Design review: a three-helix minibinder against the antitoxin RelB

An arginine on a strand in the middle of the site sets the tone here: it sits among other positively charged side chains, with greasy and aromatic residues close by. The target is the addiction module antitoxin RelB from the Parcubacteria group, and the binder is a minibinder of 85 residues. Every structure and every outcome below was computed by a prediction model; none was measured at the bench.

Target sequence: MEKCKITYHPKVFKIDIPRLKYLAKKILPIIYKKLSFYPETYGLPLRSPLKGYWKLRIGDYRIIYKIVDNEIRIQVIGHRREVYEIVKRRLGLI

Starting binder sequence: GEANLKGFSFEEVDEIQDVGMDVIEELLDAKAARGELSPEGYLKMQKILHDAMIEEIEKHGKKLRAMSKEEQEAVFRELFERIMN

Predicted structure:
Amino acid sequence: MEKCKITYHPKVFKIDIPRLKYLAKKILPIIYKKLSFYPETYGLPLRSPLKGYWKLRIGDYRIIYKIVDNEIRIQVIGHRREVYEIVKRRLGLI
Amino acid sequence: GEANLKGFSFEEVDEIQDVGMDVIEELLDAKAARGELSPEGYLKMQKILHDAMIEEIEKHGKKLRAMSKEEQEAVFRELFERIMN
Repeated sequence: MEKCKITYHPKVFKIDIPRLKYLAKKILPIIYKKLSFYPETYGLPLRSPLKGYWKLRIGDYRIIYKIVDNEIRIQVIGHRREVYEIVKRRLGLI
Repeated sequence: GEANLKGFSFEEVDEIQDVGMDVIEELLDAKAARGELSPEGYLKMQKILHDAMIEEIEKHGKKLRAMSKEEQEAVFRELFERIMN
């Protein structure tokens, strides 16, 4: 099994991670642990209009990502109640 | 299959999936905490259970939508027991 490279959308760094506050210390290591080797096992593929994207669940939070070869591109980190609207807007789908 | 989900919004299907995933993770975590699953076994069963959950929702989505959250949880607990036992 080959280790995946994890990259973050600029708005994840500038908006999503700061919004997590102290929870970032818990969530970011879990993202690394689960998605570096097992992105298709821990994640669930999403349906249209987010087909081609995946979600990882950590408590009430969702991490939306895309798998491109060995790269895991994190698009959004957010609470389950708002994450899908955020990702749709960030991707220009609404 | 997909015909049973005709007329469902993305959010409706996703919410039912989240109910099922919450149940699966709770029950797998409990088995792992009791030493009943190796790390490799956990991953294998998680994939099998996720696929079974998706199939259940595709086949019985209209019935599931009519249920309360607690009733949906019971469906997914039964699914877990059927697969794990």

That arginine is the target's Arg57. In the starting model, three acids on the binder's helix 1 (Asp18, Asp22 and Glu25) form salt bridges with it. Asp18 also pairs with the target's Lys55 and Arg62, while Asp14 pairs with Lys55 and hydrogen-bonds to Tyr84. Around this charged center, the binder's Phe10 packs on Arg47, Pro49, Leu50 and Tyr84, and Leu43 on helix 2 packs on Tyr38, Thr41 and Tyr42. Each step below changed one binder residue in the best design so far, called the parent.

1. Step 1 was the swap Gln46→Glu, on the binder's helix 2. It is predicted to weaken binding, so the starting design remained the parent. Gln46 had made only slight contact with the target's Thr41 and Tyr42, and Glu46 made no lasting contact at all. The binder's Ile54 also lost its packing on Leu44. A likely reason is that a full charge suits this spot beside Tyr42 less well than a neutral side chain.

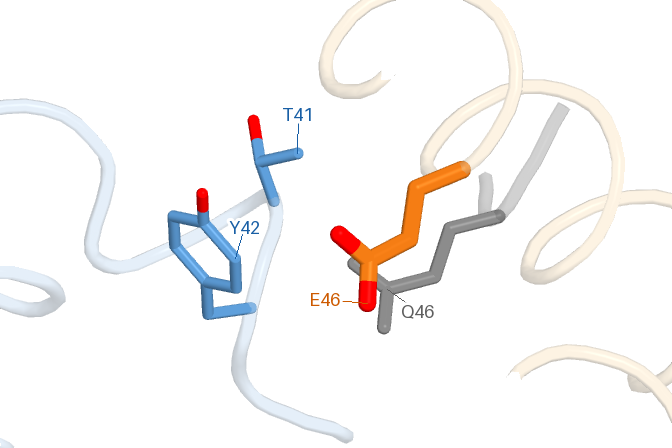
Gln46→Glu near the target's Thr41 and Tyr42, with the old side chain in gray, the new one in orange and the target's residues in blue. The close-ups each come from a single predicted structure, whose polar contacts are dashed; the text goes by what most predictions agree on, which may be fewer bonds.

2. Step 2 was the swap Asp18→Tyr, on helix 1. It scores far below the parent, which stayed in place. Asp18 had formed salt bridges with the target's Lys55, Arg57 and Arg62. The model gave no trustworthy placement for the tyrosine variant, so its new contacts are unknown. The probable cost is the lost negative charge, since tyrosine is neutral and cannot replace those salt bridges.

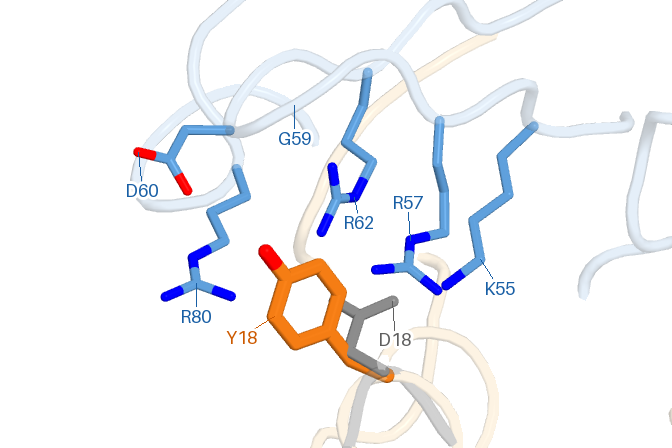
Asp18→Tyr, with the variant laid onto the earlier design's pose, near the target's Lys55, Arg57, Gly59, Asp60, Arg62 and Arg80.

3. Step 3 was the swap Val13→His, on helix 1. It came out level with the parent in the prediction and was not carried forward. Val13 had packed on the target's Arg47, and His13 did the same. That shared contact may be why the exchange made so little difference, although the two side chains differ in polarity.

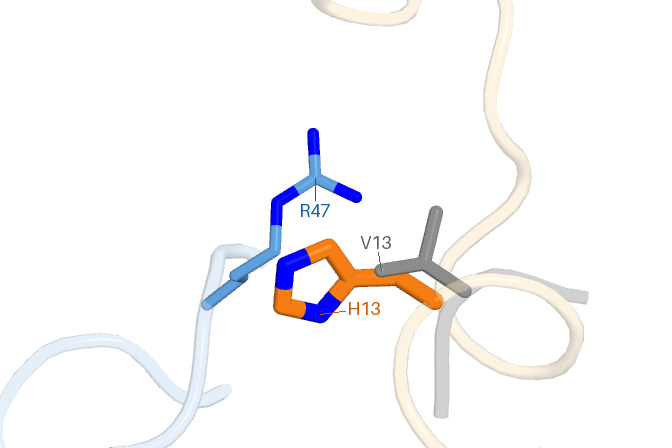
Val13→His beside the target's Arg47.

4. Step 4 was the swap Asp14→Phe, on helix 1. It is expected to hurt binding badly, and the parent was kept. Asp14 had done several jobs: a salt bridge with the target's Lys55, a hydrogen bond to Tyr84 and packing against that same tyrosine. No reliable pose came back for Phe14. Phenylalanine has neither charge nor hydrogen-bonding groups in its side chain, so the loss of both polar contacts is the likeliest explanation.

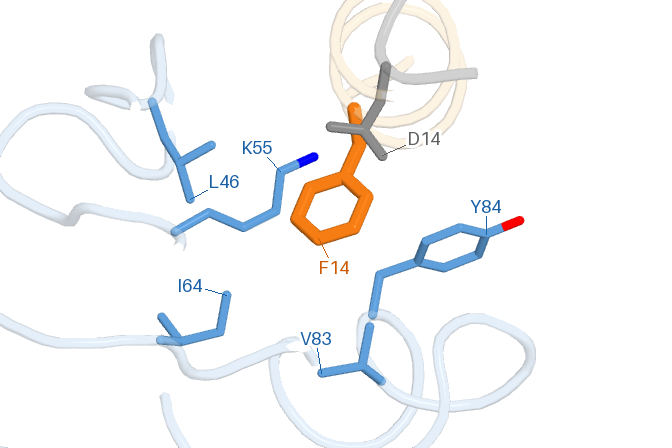
Asp14→Phe near the target's Leu46, Lys55, Ile64, Val83 and Tyr84.

5. Step 5 was the swap Glu25→Leu, late in helix 1. Predicted affinity is lower than the parent's, and the swap was dropped. Glu25 had formed a salt bridge with the target's Arg57, which a leucine cannot do. Losing that charge may have contributed, but the model was not sure where the variant sits, so the cause remains open.

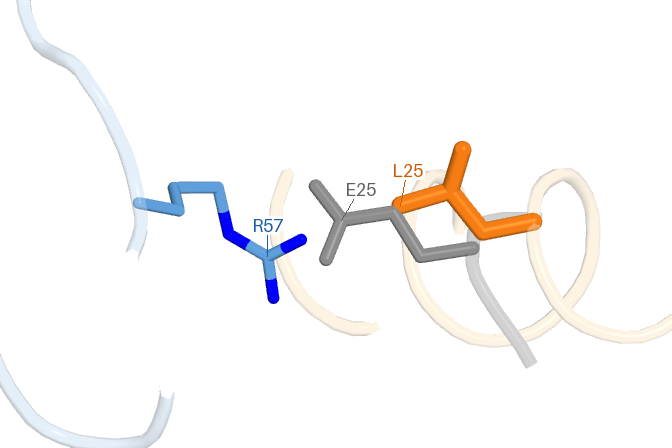
Glu25→Leu beside the target's Arg57.

6. Step 6 was the swap Gln46→Leu, at the helix 2 position already seen in step 1. It comes out far ahead in the prediction and became the new parent. Where Gln46 had made only slight contact, Leu46 packed firmly on the target's Thr41 and Tyr42. Ile54 again lost its packing on the target's Leu44, as it had with Glu46, so that loss does not separate the two outcomes. A nonpolar side chain against the tyrosine probably accounts for much of the gain.

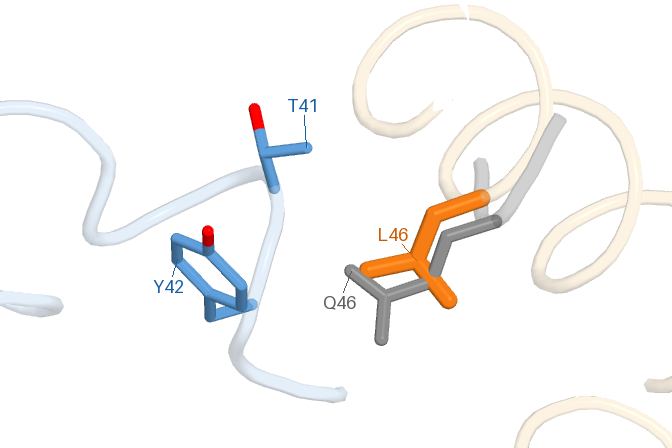
Gln46→Leu against the target's Thr41 and Tyr42.

7. Step 7 was the swap Glu15→Lys, on helix 1. It scores about the same as the parent, which was retained. Neither Glu15 nor Lys15 held any steady contact with the target. Reversing the charge at a position that does not touch the partner would plausibly matter little.

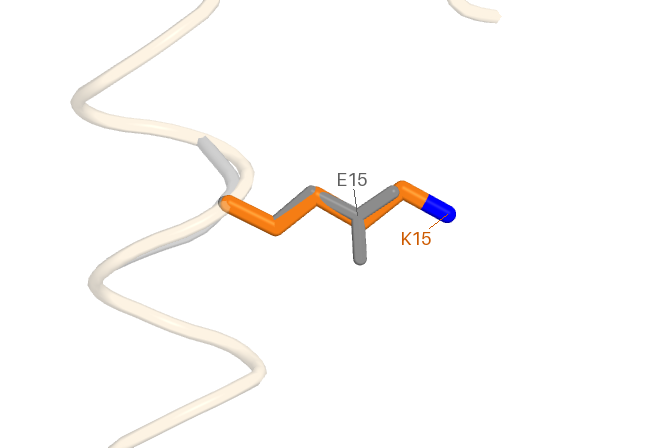
Glu15→Lys on the binder, with no target residue close enough to be drawn.

8. Step 8 was the swap Glu25→Pro, at the position tested in step 5. Predicted affinity is essentially unchanged, and the parent stayed. Pro25 made no steady contact, so the salt bridge with the target's Arg57 was gone. Elsewhere, the backbones of the binder's Phe8 and Ser9 gained hydrogen bonds to Arg47, and Phe10 gained packing on Lys88. In exchange, Phe10 lost its packing on the target's Leu46, Glu11 its salt bridge with Lys88, and Val13 its packing on Arg47. These shifts may offset one another; in any case, losing the Glu25 salt bridge was not enough by itself to lower the prediction in this parent.

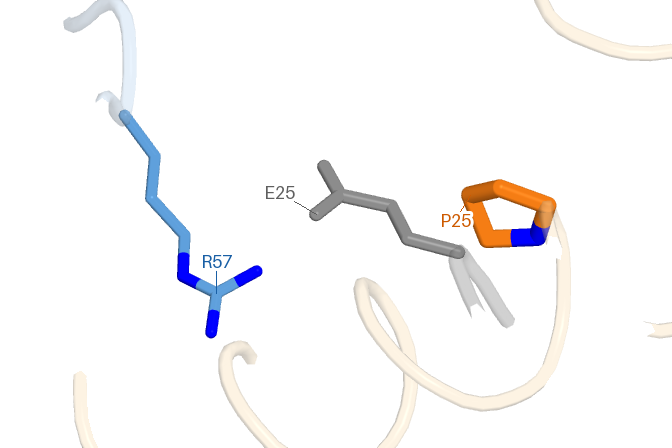
Glu25→Pro beside the target's Arg57.

9. Step 9 was the swap Glu2→Arg, in the loop before helix 1. It is predicted to bind about as well as the parent and was not carried forward. Neither residue kept a steady contact with the target. Ile54 lost its packing on the target's Pro45, with no visible penalty in the prediction. As at position 15, a charge reversal away from any stable contact seems to have had little to act on.

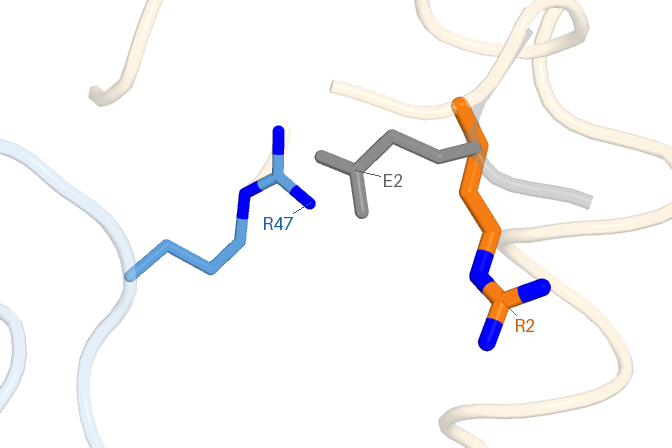
Glu2→Arg, with the target's Arg47 drawn.

10. Step 10 was the swap Ile54→Gln, on helix 2. It is neither ahead of nor behind the parent by any clear margin, so the parent remained. Ile54 had packed on the target's Pro45, while Gln54 made no steady contact. The isoleucine's contact was probably a minor one, which would agree with its loss in step 9.

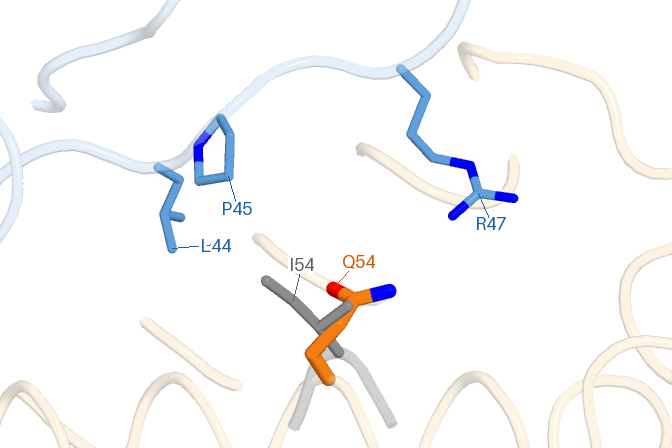
Ile54→Gln near the target's Leu44, Pro45 and Arg47.

11. Step 11 was the swap Leu46→Tyr, returning to the helix 2 position of steps 1 and 6. It is expected to weaken binding, and Leu46 was kept. Tyr46 still packed on the target's Thr41 and Tyr42, so the local contacts do not show the fault. Around it, Ile54 moved its packing from Pro45 to Leu44, and Met21 lost its own packing on Leu44. Tyrosine's extra bulk may fit less comfortably than leucine.

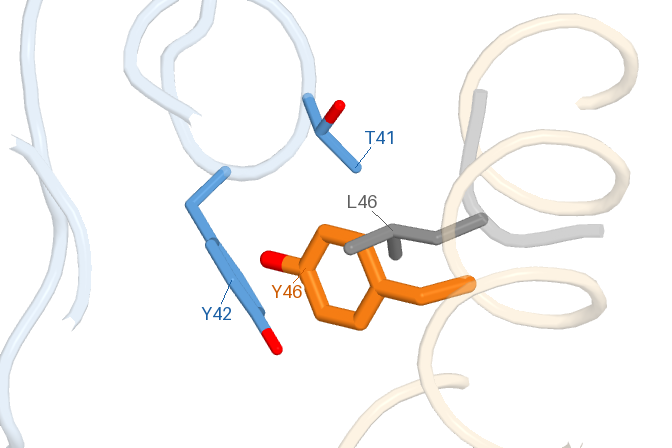
Leu46→Tyr against the target's Thr41 and Tyr42.

12. Step 12 was the swap Glu11→Asp, on helix 1. It falls far behind the parent in the prediction and was rejected. Glu11 had formed a salt bridge with the target's Lys88; the model offered no dependable pose for Asp11. The charge is the same but the side chain is shorter, so reach may matter. The lost salt bridge alone is a doubtful explanation, because step 8 lost it too and scored level.

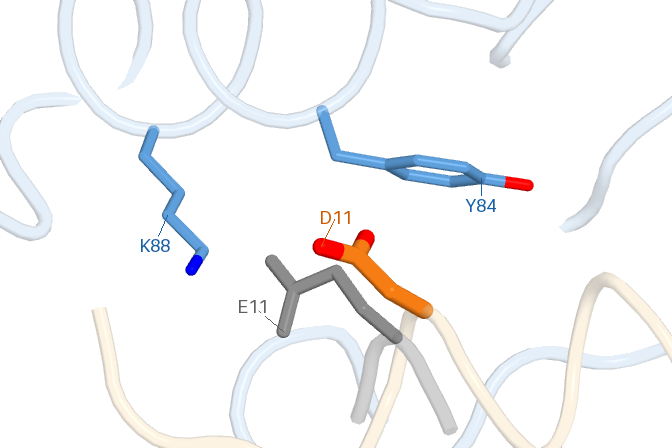
Glu11→Asp near the target's Tyr84 and Lys88.

13. Step 13 was the swap Asp18→Tyr, the change from step 2 now tried in the parent carrying Leu46. Once more it is predicted to weaken binding greatly, and Asp18 stayed. In this parent, Asp18 paired with the target's Lys55, Arg57, Arg62 and Arg80, and again the variant's placement could not be trusted. Removing a negative charge from among four positive ones remains the likely cause.

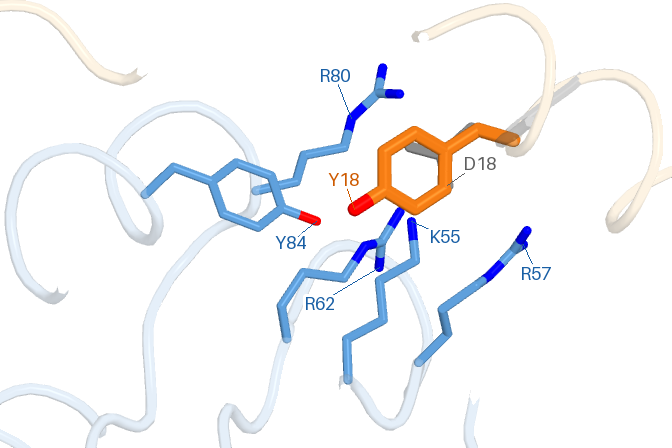
Asp18→Tyr, with the variant laid onto the earlier design's pose, near the target's Lys55, Arg57, Arg62, Arg80 and Tyr84.

14. Step 14 was the swap Asp22→Trp, on helix 1. It is predicted to strengthen binding and became the new parent. The contacts do not explain why: Asp22 had a salt bridge with the target's Arg57, whereas Trp22 held no steady contact. Glu2 gained packing on Arg47, and the Phe8 and Ser9 backbones gained hydrogen bonds to it. Phe10 lost its packing on the target's Leu46, Glu11 its salt bridge with Lys88, and Val13 its packing on Arg47. Most of these shifts also appeared in step 8 without any gain.

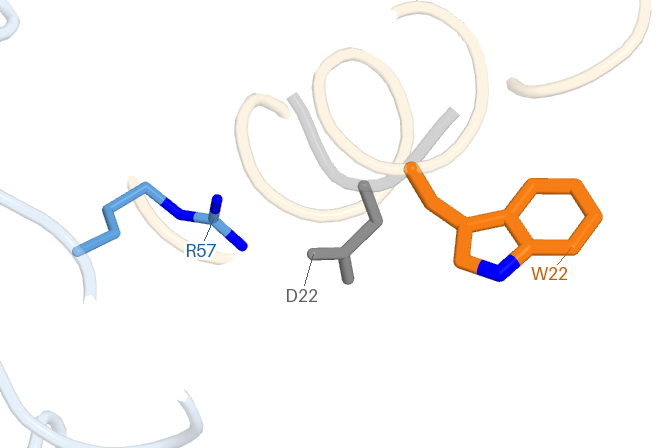
Asp22→Trp near the target's Arg57.

15. Step 15 was the swap Leu46→Asn, on helix 2. It scores far below the parent, so Leu46 held its place. Leu46 had packed on the target's Tyr42; the Asn46 side chain instead hydrogen-bonded to the backbone of Thr41. Glu25 also regained a salt bridge with Arg57, yet the prediction still dropped. One polar contact probably does not repay the lost nonpolar packing.

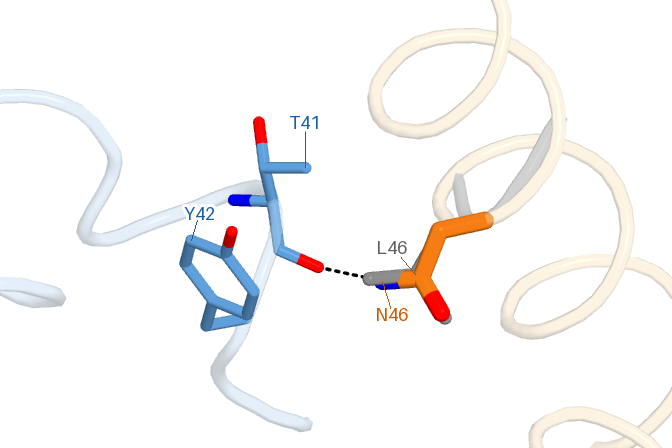
Leu46→Asn near the target's Thr41 and Tyr42.

16. Step 16 was the swap Met21→Gln, on helix 1. Its predicted affinity is higher than the parent's, and it was carried forward. Met21 had packed on the target's Arg57, while Gln21 packed on both Arg57 and Leu44. Gln17 also gained packing on Leu44, Glu25 a salt bridge with Arg57, and Leu46 packing on Thr41; Glu2 lost its packing on Arg47. A polar but uncharged side chain may suit a spot shared by an arginine and a leucine.

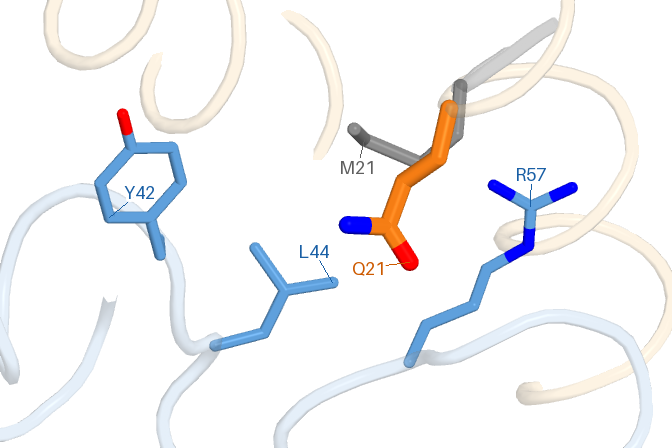
Met21→Gln near the target's Tyr42, Leu44 and Arg57.

The best design overall is therefore the one from step 16, which combines Gln46→Leu, Asp22→Trp and Met21→Gln. It scores far above the starting design, and its modelled interface is confident.

Best binder sequence: GEANLKGFSFEEVDEIQDVGQWVIEELLDAKAARGELSPEGYLKMLKILHDAMIEEIEKHGKKLRAMSKEEQEAVFRELFERIMN

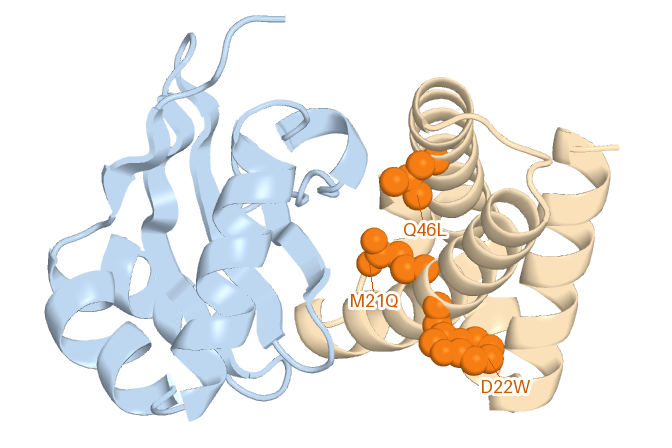
The whole complex, with the target in pale blue, the binder in pale orange and the side chains that differ from the start as orange spheres.

What this target wants, as far as the predictions favor anything, is acid in the middle and nonpolar packing at the edge. On helix 1, position 18 should keep its aspartate facing Arg57, Arg62 and Arg80, since tyrosine failed there in two parents. Position 14 favors aspartate over phenylalanine, near Lys55 and Tyr84. Position 11 favors glutamate over the shorter aspartate, though the reason is unsettled.

On helix 2, position 46 wants leucine against Thr41 and Tyr42. Glutamine, glutamate, tyrosine and asparagine all scored lower there, so avoid charge, polarity and extra bulk. Leu43 and Phe10 pack steadily in the model and look worth keeping, but neither was tested.

Other lessons are looser. Glutamine beat methionine at position 21 and tryptophan beat aspartate at 22, each in a single comparison, the second without a visible cause. At position 25, leucine scored lower in one parent and proline level in another, so glutamate is a sensible choice rather than a proven need. Positions 2, 13, 15 and 54 tolerated the swaps tried, leaving room for other aims.